# Tuning a nanobody against a shrimp cystatin-like protein

The starting design is a nanobody modelled against a cystatin-like protein from Penaeus vannamei. All structures and effects described here come from computation, not measurement.

Target sequence: MMMTGGISDAKPFSEEVQQLLEAVKSELEEKLGKKLDRFQLVSYKTQVVAGTNYFAKMDIGGEELVHMRVYRNLQGEVSLHSHQHPKTREEDIEYF

Starting nanobody: QVQLQESGGGLEQAGDSLRLSCAASGLTENILMMGWFRQAPGKEREFVAYITYRDGSTYYTNSVKGRFTISRDNAKNTVYLQMNSLKPEDTAVYYCARWVTERRGGWVKIYRYWGQGTQVTVSS

Backbone model:
Amino acid sequence: MMMTGGISDAKPFSEEVQQLLEAVKSELEEKLGKKLDRFQLVSYKTQVVAGTNYFAKMDIGGEELVHMRVYRNLQGEVSLHSHQHPKTREEDIEYF
Amino acid sequence: QVQLQESGGGLEQAGDSLRLSCAASGLTENILMMGWFRQAPGKEREFVAYITYRDGSTYYTNSVKGRFTISRDNAKNTVYLQMNSLKPEDTAVYYCARWVTERRGGWVKIYRYWGQGTQVTVSS
Repeated sequence: MMMTGGISDAKPFSEEVQQLLEAVKSELEEKLGKKLDRFQLVSYKTQVVAGTNYFAKMDIGGEELVHMRVYRNLQGEVSLHSHQHPKTREEDIEYF
Repeated sequence: QVQLQESGGGLEQAGDSLRLSCAASGLTENILMMGWFRQAPGKEREFVAYITYRDGSTYYTNSVKGRFTISRDNAKNTVYLQMNSLKPEDTAVYYCARWVTERRGGWVKIYRYWGQGTQVTVSS
């Protein structure tokens, strides 16, 4: 069964979540092949596991968005798992 | 060991301006971002603004947008908060914050350090 349970509804901007995403921004830039002058969390969803998966919609400027999946373990360490690009503002966050 | 020291707090009248400074001594590497929080009497400490160390990107909580400006001087290891058009609701102890990272095998740990706070009081 594809996992669709346990993922939250969309949540608005959170400073705490923004900081987690800033910590892995450079790795995302590397994967995108470009530097991001804008990197603004629009919304996110969470999934509780042994830790938390964050699925975040990021405004990167120029009407261009990225969805990021970031894992935060129980020790508070974060890792960039995967991303989807390009995305539009209207596209909803889905599991990936 | 990072030590953060705020300065510039004081008593102002509504509509006035005030500039806060926060100088850091100690850890100057792996800085992710710097910012300001505030705590009004009887309330939880709330986020005000941050600025990223490397590229200077900023974010402001809604209640201060257009009135407050965060900036930094990386050479002086200092972050500033310019507070214009002050309101009585801005009355709080303002704390500077610094986020640093430690990276290990694809993992990032984030440490946040706090200053001691500086009082801002705005009377009508």

Numbering is sequential along each chain, not by an antibody scheme. The nanobody's CDR1, CDR2 and framework residue F47 lie along a target helix spanning E15 to E29. CDR3 touches that helix too and reaches the target's strands at Y71, N73 and E77 to S79. Every substitution is made in the nanobody, on the best design so far, called the current lead.

## Candidate 1

Would the nanobody bind better or worse after R103Y?

Prediction: worse. In CDR3, arginine hydrogen-bonds to the backbone of target A23, while tyrosine only grazes that residue. The rigid ring may be less able to reach the backbone.

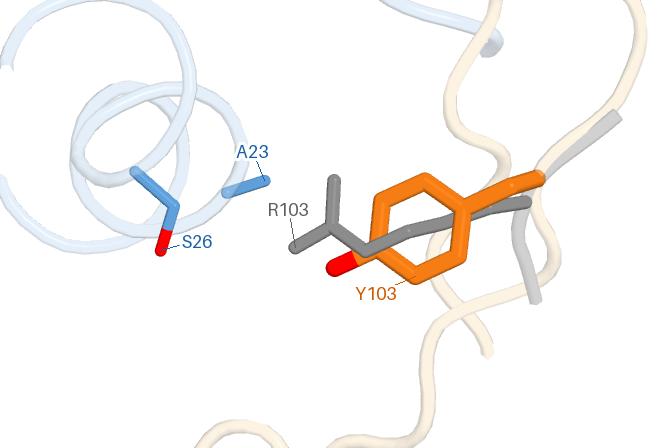
R103Y near target A23 and S26, with the old side chain gray, the new one orange and target residues blue. Dashes in these pictures mark polar contacts in a single prediction; the description keeps to bonds found in a majority of the models.

## Candidate 2

How does the D55M and V108M variant stack up against the current lead?

Prediction: behind it. CDR2 position 55 trades a salt bridge with target K25 for packing on D37. In CDR3, M108 keeps valine's backbone bond to target V78 but loses its packing on A23. Nanobody R103 and G106 also lose hydrogen bonds. Either substitution could be responsible.

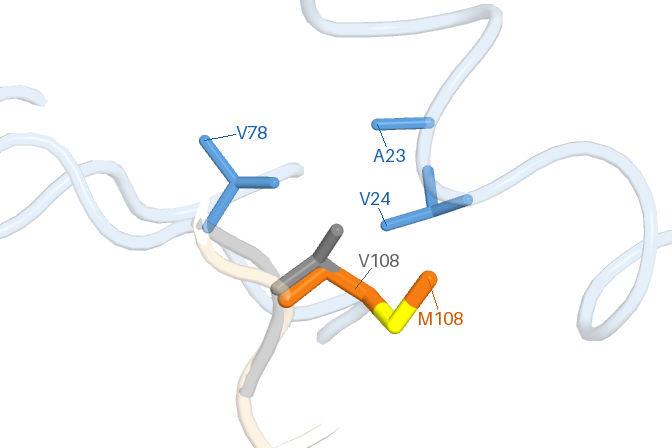
V108M with target A23, V24 and V78.

## Candidate 3

Would adopting G106K improve on the current lead?

Prediction: yes, an improvement. This CDR3 glycine bonds through its backbone to target S79, whereas lysine packs against that serine. The added side-chain surface may help, even though nanobody Y59 loses contact with target F13. G106K is carried forward.

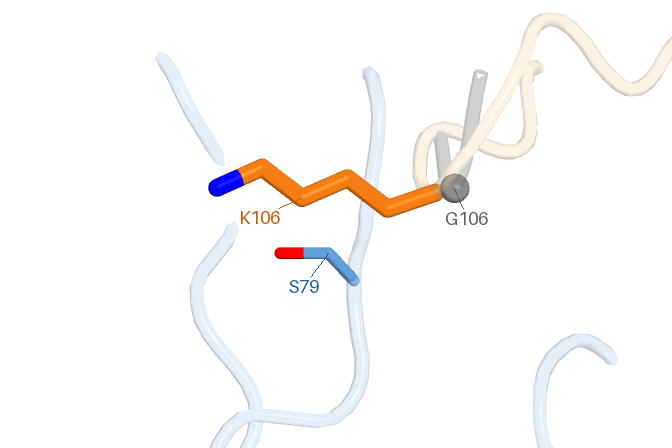
G106K beside target S79.

## Candidate 4

Up, down or flat: how does D55S affect binding?

Prediction: flat. Serine gives up the salt bridge and only brushes target K25. The charge pair seems to contribute little, as is common where water competes for both partners. The lead keeps D55.

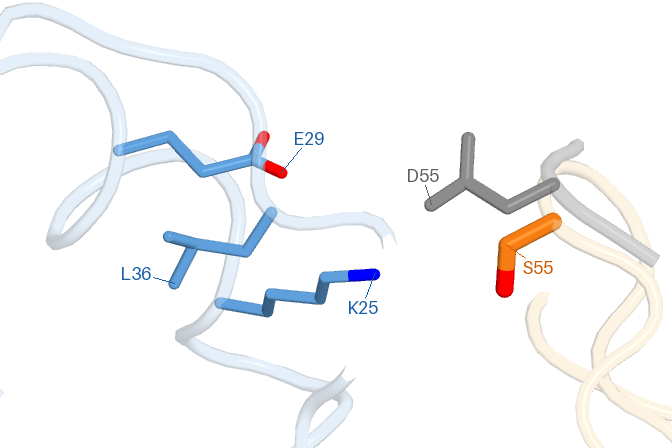
D55S with target K25, E29 and L36.

## Candidate 5

Is binding better or worse with K109A and I110L?

Prediction: worse. Both CDR3 positions loosen. Alanine retains little of lysine's packing on target E77, and leucine merely skims Q19 and L20 where isoleucine rests on L20 and A23. Nanobody Y50 gains helix contacts, apparently too little to compensate. The two substitutions' effects cannot be separated.

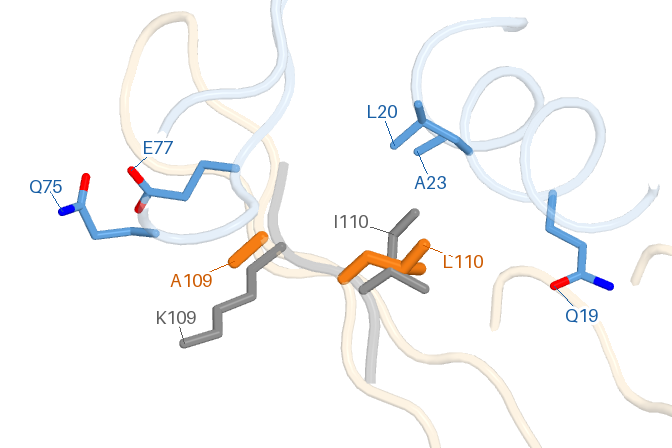
I110L and K109A with target Q19, L20, A23, Q75 and E77.

## Candidate 6

Where does the L32Y and D55L variant stand against the current lead?

Prediction: behind it. In CDR1, tyrosine covers target E22 and A23 just as leucine does. L55 loses the salt bridge, and nanobody Y59 loses a bond to the backbone of target F39. Since D55S is tolerated, the missing bridge is an unlikely explanation by itself, and bulk at either position may matter.

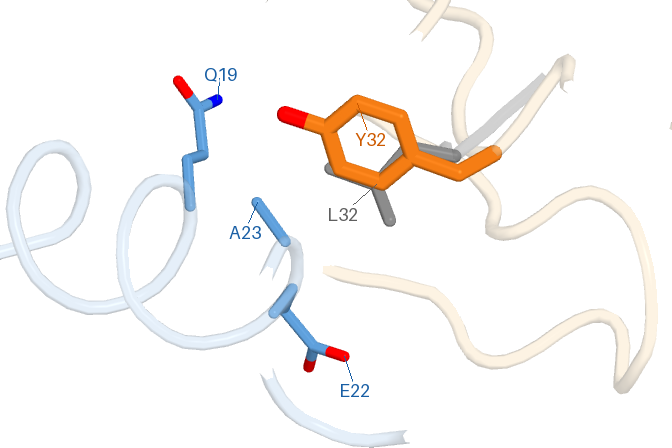
L32Y with target Q19, E22 and A23.

## Candidate 7

Would switching to K106L and I110F be an improvement?

Prediction: no, a large setback. The lead's contacts with target S79, L20 and A23 give way to a complex that cannot be placed reliably. Phenylalanine may be too large for isoleucine's spot on the helix, but K106L could contribute too.

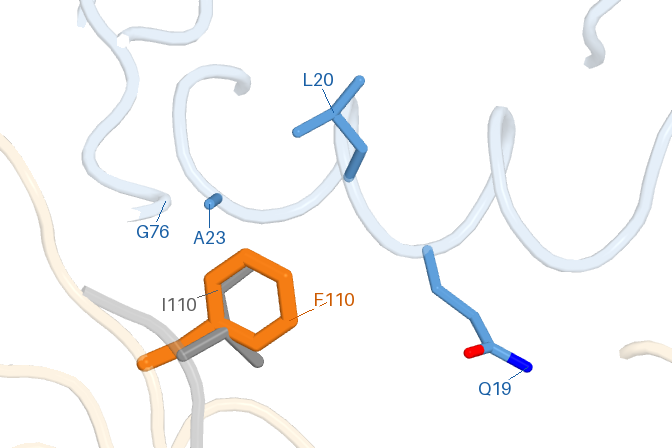
I110F with target Q19, L20, A23 and G76.

## Candidate 8

Does W99L send binding up or down, or leave it flat?

Prediction: flat. In CDR3, leucine keeps tryptophan's packing on target Q19 but cannot hydrogen-bond to it. Nanobody R112 picks up a bond to Q19, which may compensate. W99 stays.

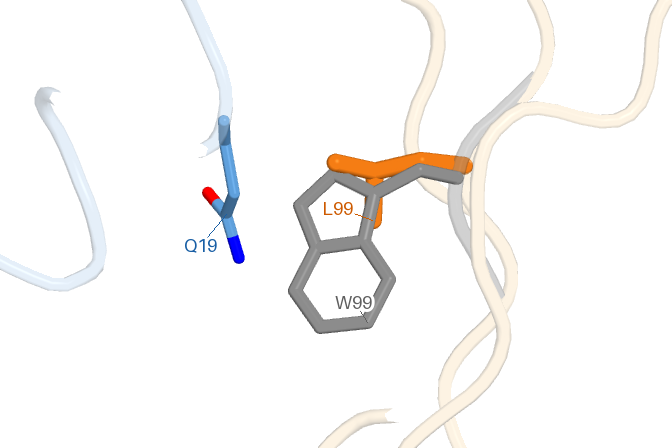
W99L beside target Q19.

## Candidate 9

Would the nanobody bind better or worse after I110D?

Prediction: far worse. No dependable binding arrangement emerges, and here a single substitution is responsible. Isoleucine covers the nonpolar target residues L20 and A23, where burying a carboxylate would probably be costly.

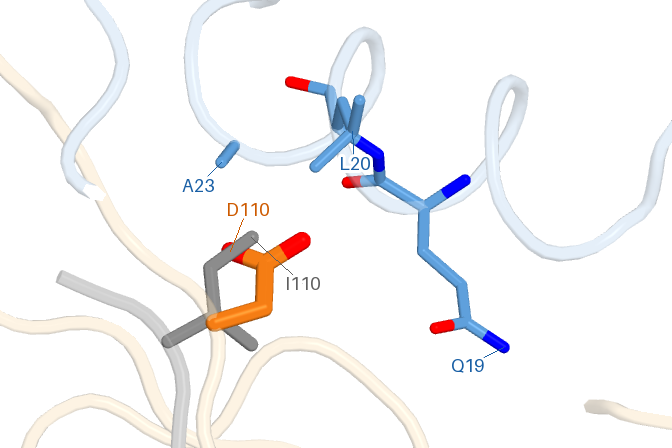
I110D laid onto the earlier design's pose, with target Q19, L20 and A23.

## Candidate 10

How does R112N compare with the current lead?

Prediction: behind it. This CDR3 arginine only grazes target Q19, and the shorter asparagine makes no lasting contact. Nanobody W99 loses its bond to Q19, while Y50 and Y59 gain contacts. These shifts do not clearly explain the decline.

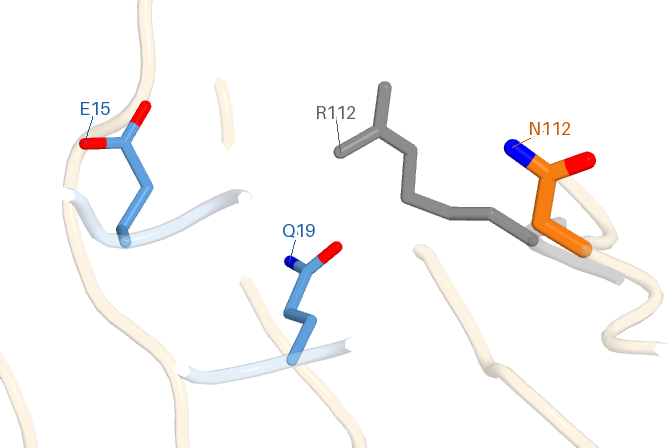
R112N with target E15 and Q19.

## Candidate 11

Would taking up Y50F improve the design?

Prediction: yes, an improvement. In CDR2, tyrosine packs on target Q18, while phenylalanine covers both E15 and Q18. Nanobody T52 and Y59 also gain contacts with target E22. Removing the hydroxyl may let this face settle closer to the helix. Y50F joins G106K in the lead.

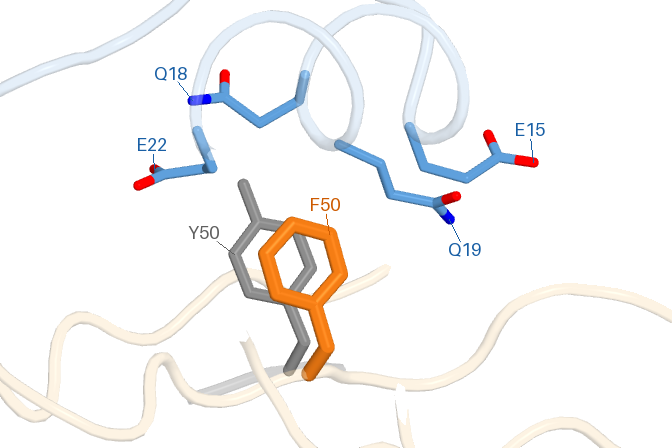
Y50F with target E15, Q18, Q19 and E22.

## Candidate 12

Up, down or flat: what does S57I do to binding?

Prediction: down. The CDR2 serine lightly touches target D37. Isoleucine brushes K25, D37 and R38 without packing firmly, and nanobody T52 loses its contact with target E22. A branched, oily side chain probably suits these charged surroundings poorly.

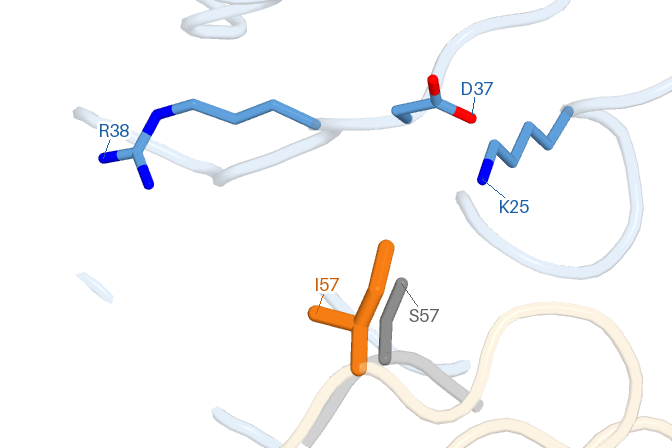
S57I with target K25, D37 and R38.

## Candidate 13

Is binding better or worse after T52N?

Prediction: neither, it should be similar. This CDR2 position exchanges packing on target E22 for a hydrogen bond to it, while nanobody Y59 loses a bond to target Q18. The trade appears even, and T52 stays.

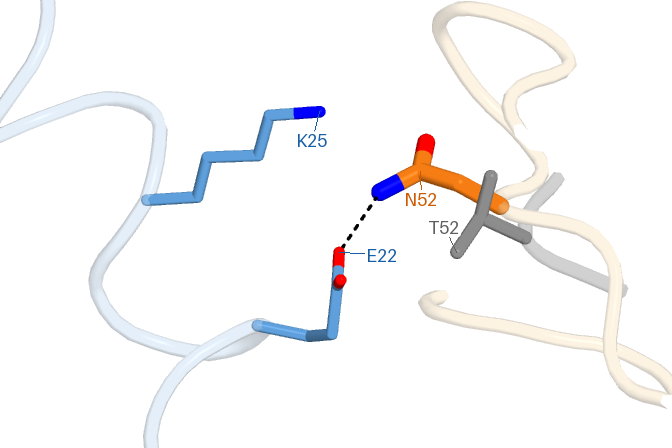
T52N with target E22 and K25.

## Candidate 14

How does the W107F and Y111E variant measure up to the current lead?

Prediction: ahead of it. In CDR3, phenylalanine keeps all of tryptophan's packing on target Y71, N73, E77, V78 and S79. Position 111 has no lasting target contact before or after, and nanobody K106 no longer packs on S79. The contacts do not explain the gain or show which substitution supplies it. Both are carried forward.

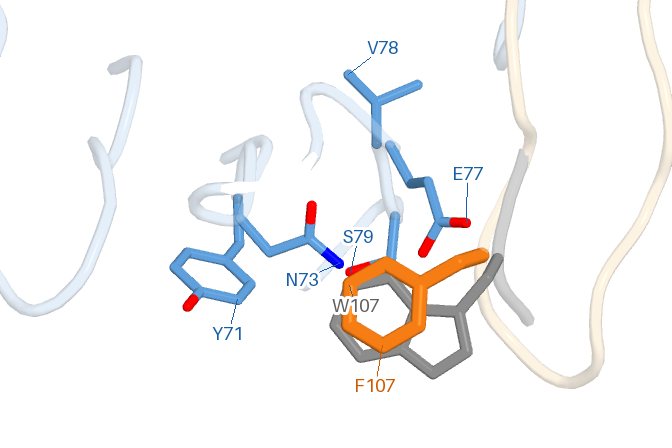
W107F with target Y71, N73, E77, V78 and S79.

## Candidate 15

Would moving to W99S and I110G be an improvement?

Prediction: no, a large setback. The nanobody no longer has a reliable modelled position. Both substitutions remove bulk that covers the target helix, at Q19 and at L20 and A23 respectively. That loss is the likely cause, though each one's share is unknown.

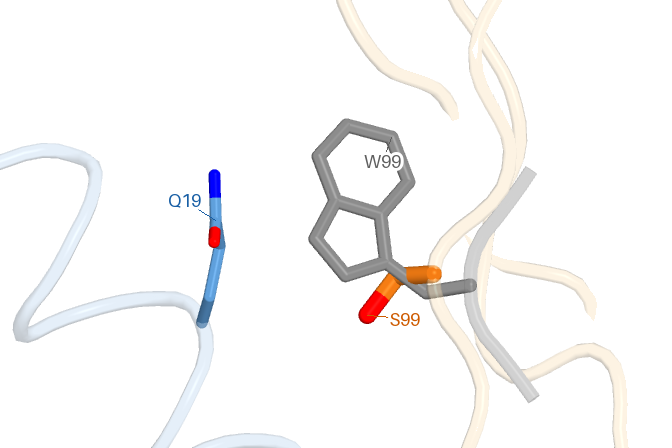
W99S laid onto the earlier design's pose, with target Q19.

## Candidate 16

With L32F and F107L, is binding up, down or flat?

Prediction: down. F32 preserves the packing on target E22 and A23, but L107 holds only E77 of the ring's strand contacts. A new salt bridge from nanobody K106 to target E27 does not rescue the design. The lost ring is a plausible cause, although L32F may contribute.

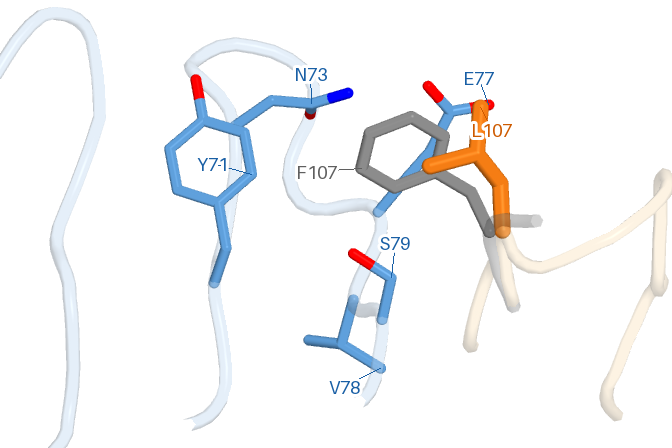
F107L with target Y71, N73, E77, V78 and S79.

## What this target wants

The best design is candidate 14, carrying Y50F, G106K, W107F and Y111E. It is predicted to bind far better than the start, with moderate confidence in the modelled interface.

Final nanobody: QVQLQESGGGLEQAGDSLRLSCAASGLTENILMMGWFRQAPGKEREFVAFITYRDGSTYYTNSVKGRFTISRDNAKNTVYLQMNSLKPEDTAVYYCARWVTERRGKFVKIERYWGQGTQVTVSS

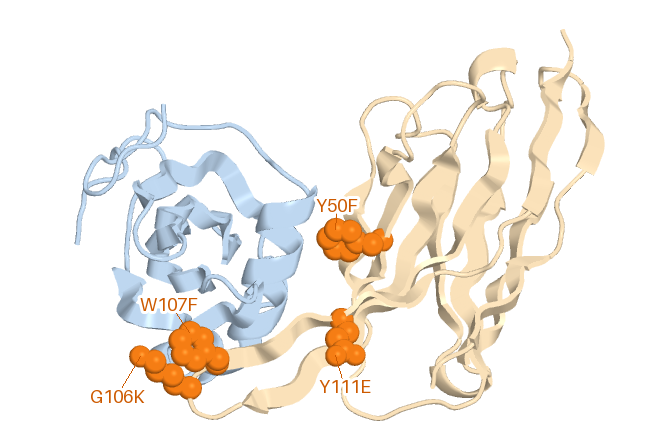
The final complex, with the target pale blue, the nanobody pale orange and side chains that differ from the start as orange spheres.

The predictions favor nonpolar packing along the target helix. Nanobody I110 on target L20 and A23 looks especially important, since every candidate that replaces it falls behind. Phenylalanine is preferred to tyrosine at position 50, against target E15 and Q18. Position 99 accepts tryptophan or leucine on target Q19.

On the target's strands, the predictions favor an aromatic ring at nanobody position 107 and lysine over glycine at 106. V108 pairs with the backbone of target V78, and R104 and K109 meet E77 in the best design.

Polar contacts in CDR2 look more flexible, with serine tolerated at 55 and asparagine at 52. The predictions argue against a negative charge at 110, isoleucine at 57, tyrosine at 103 and asparagine at 112. Paired substitutions also suggest, less firmly, avoiding large nonpolar side chains at 55 and aromatic rings at 32.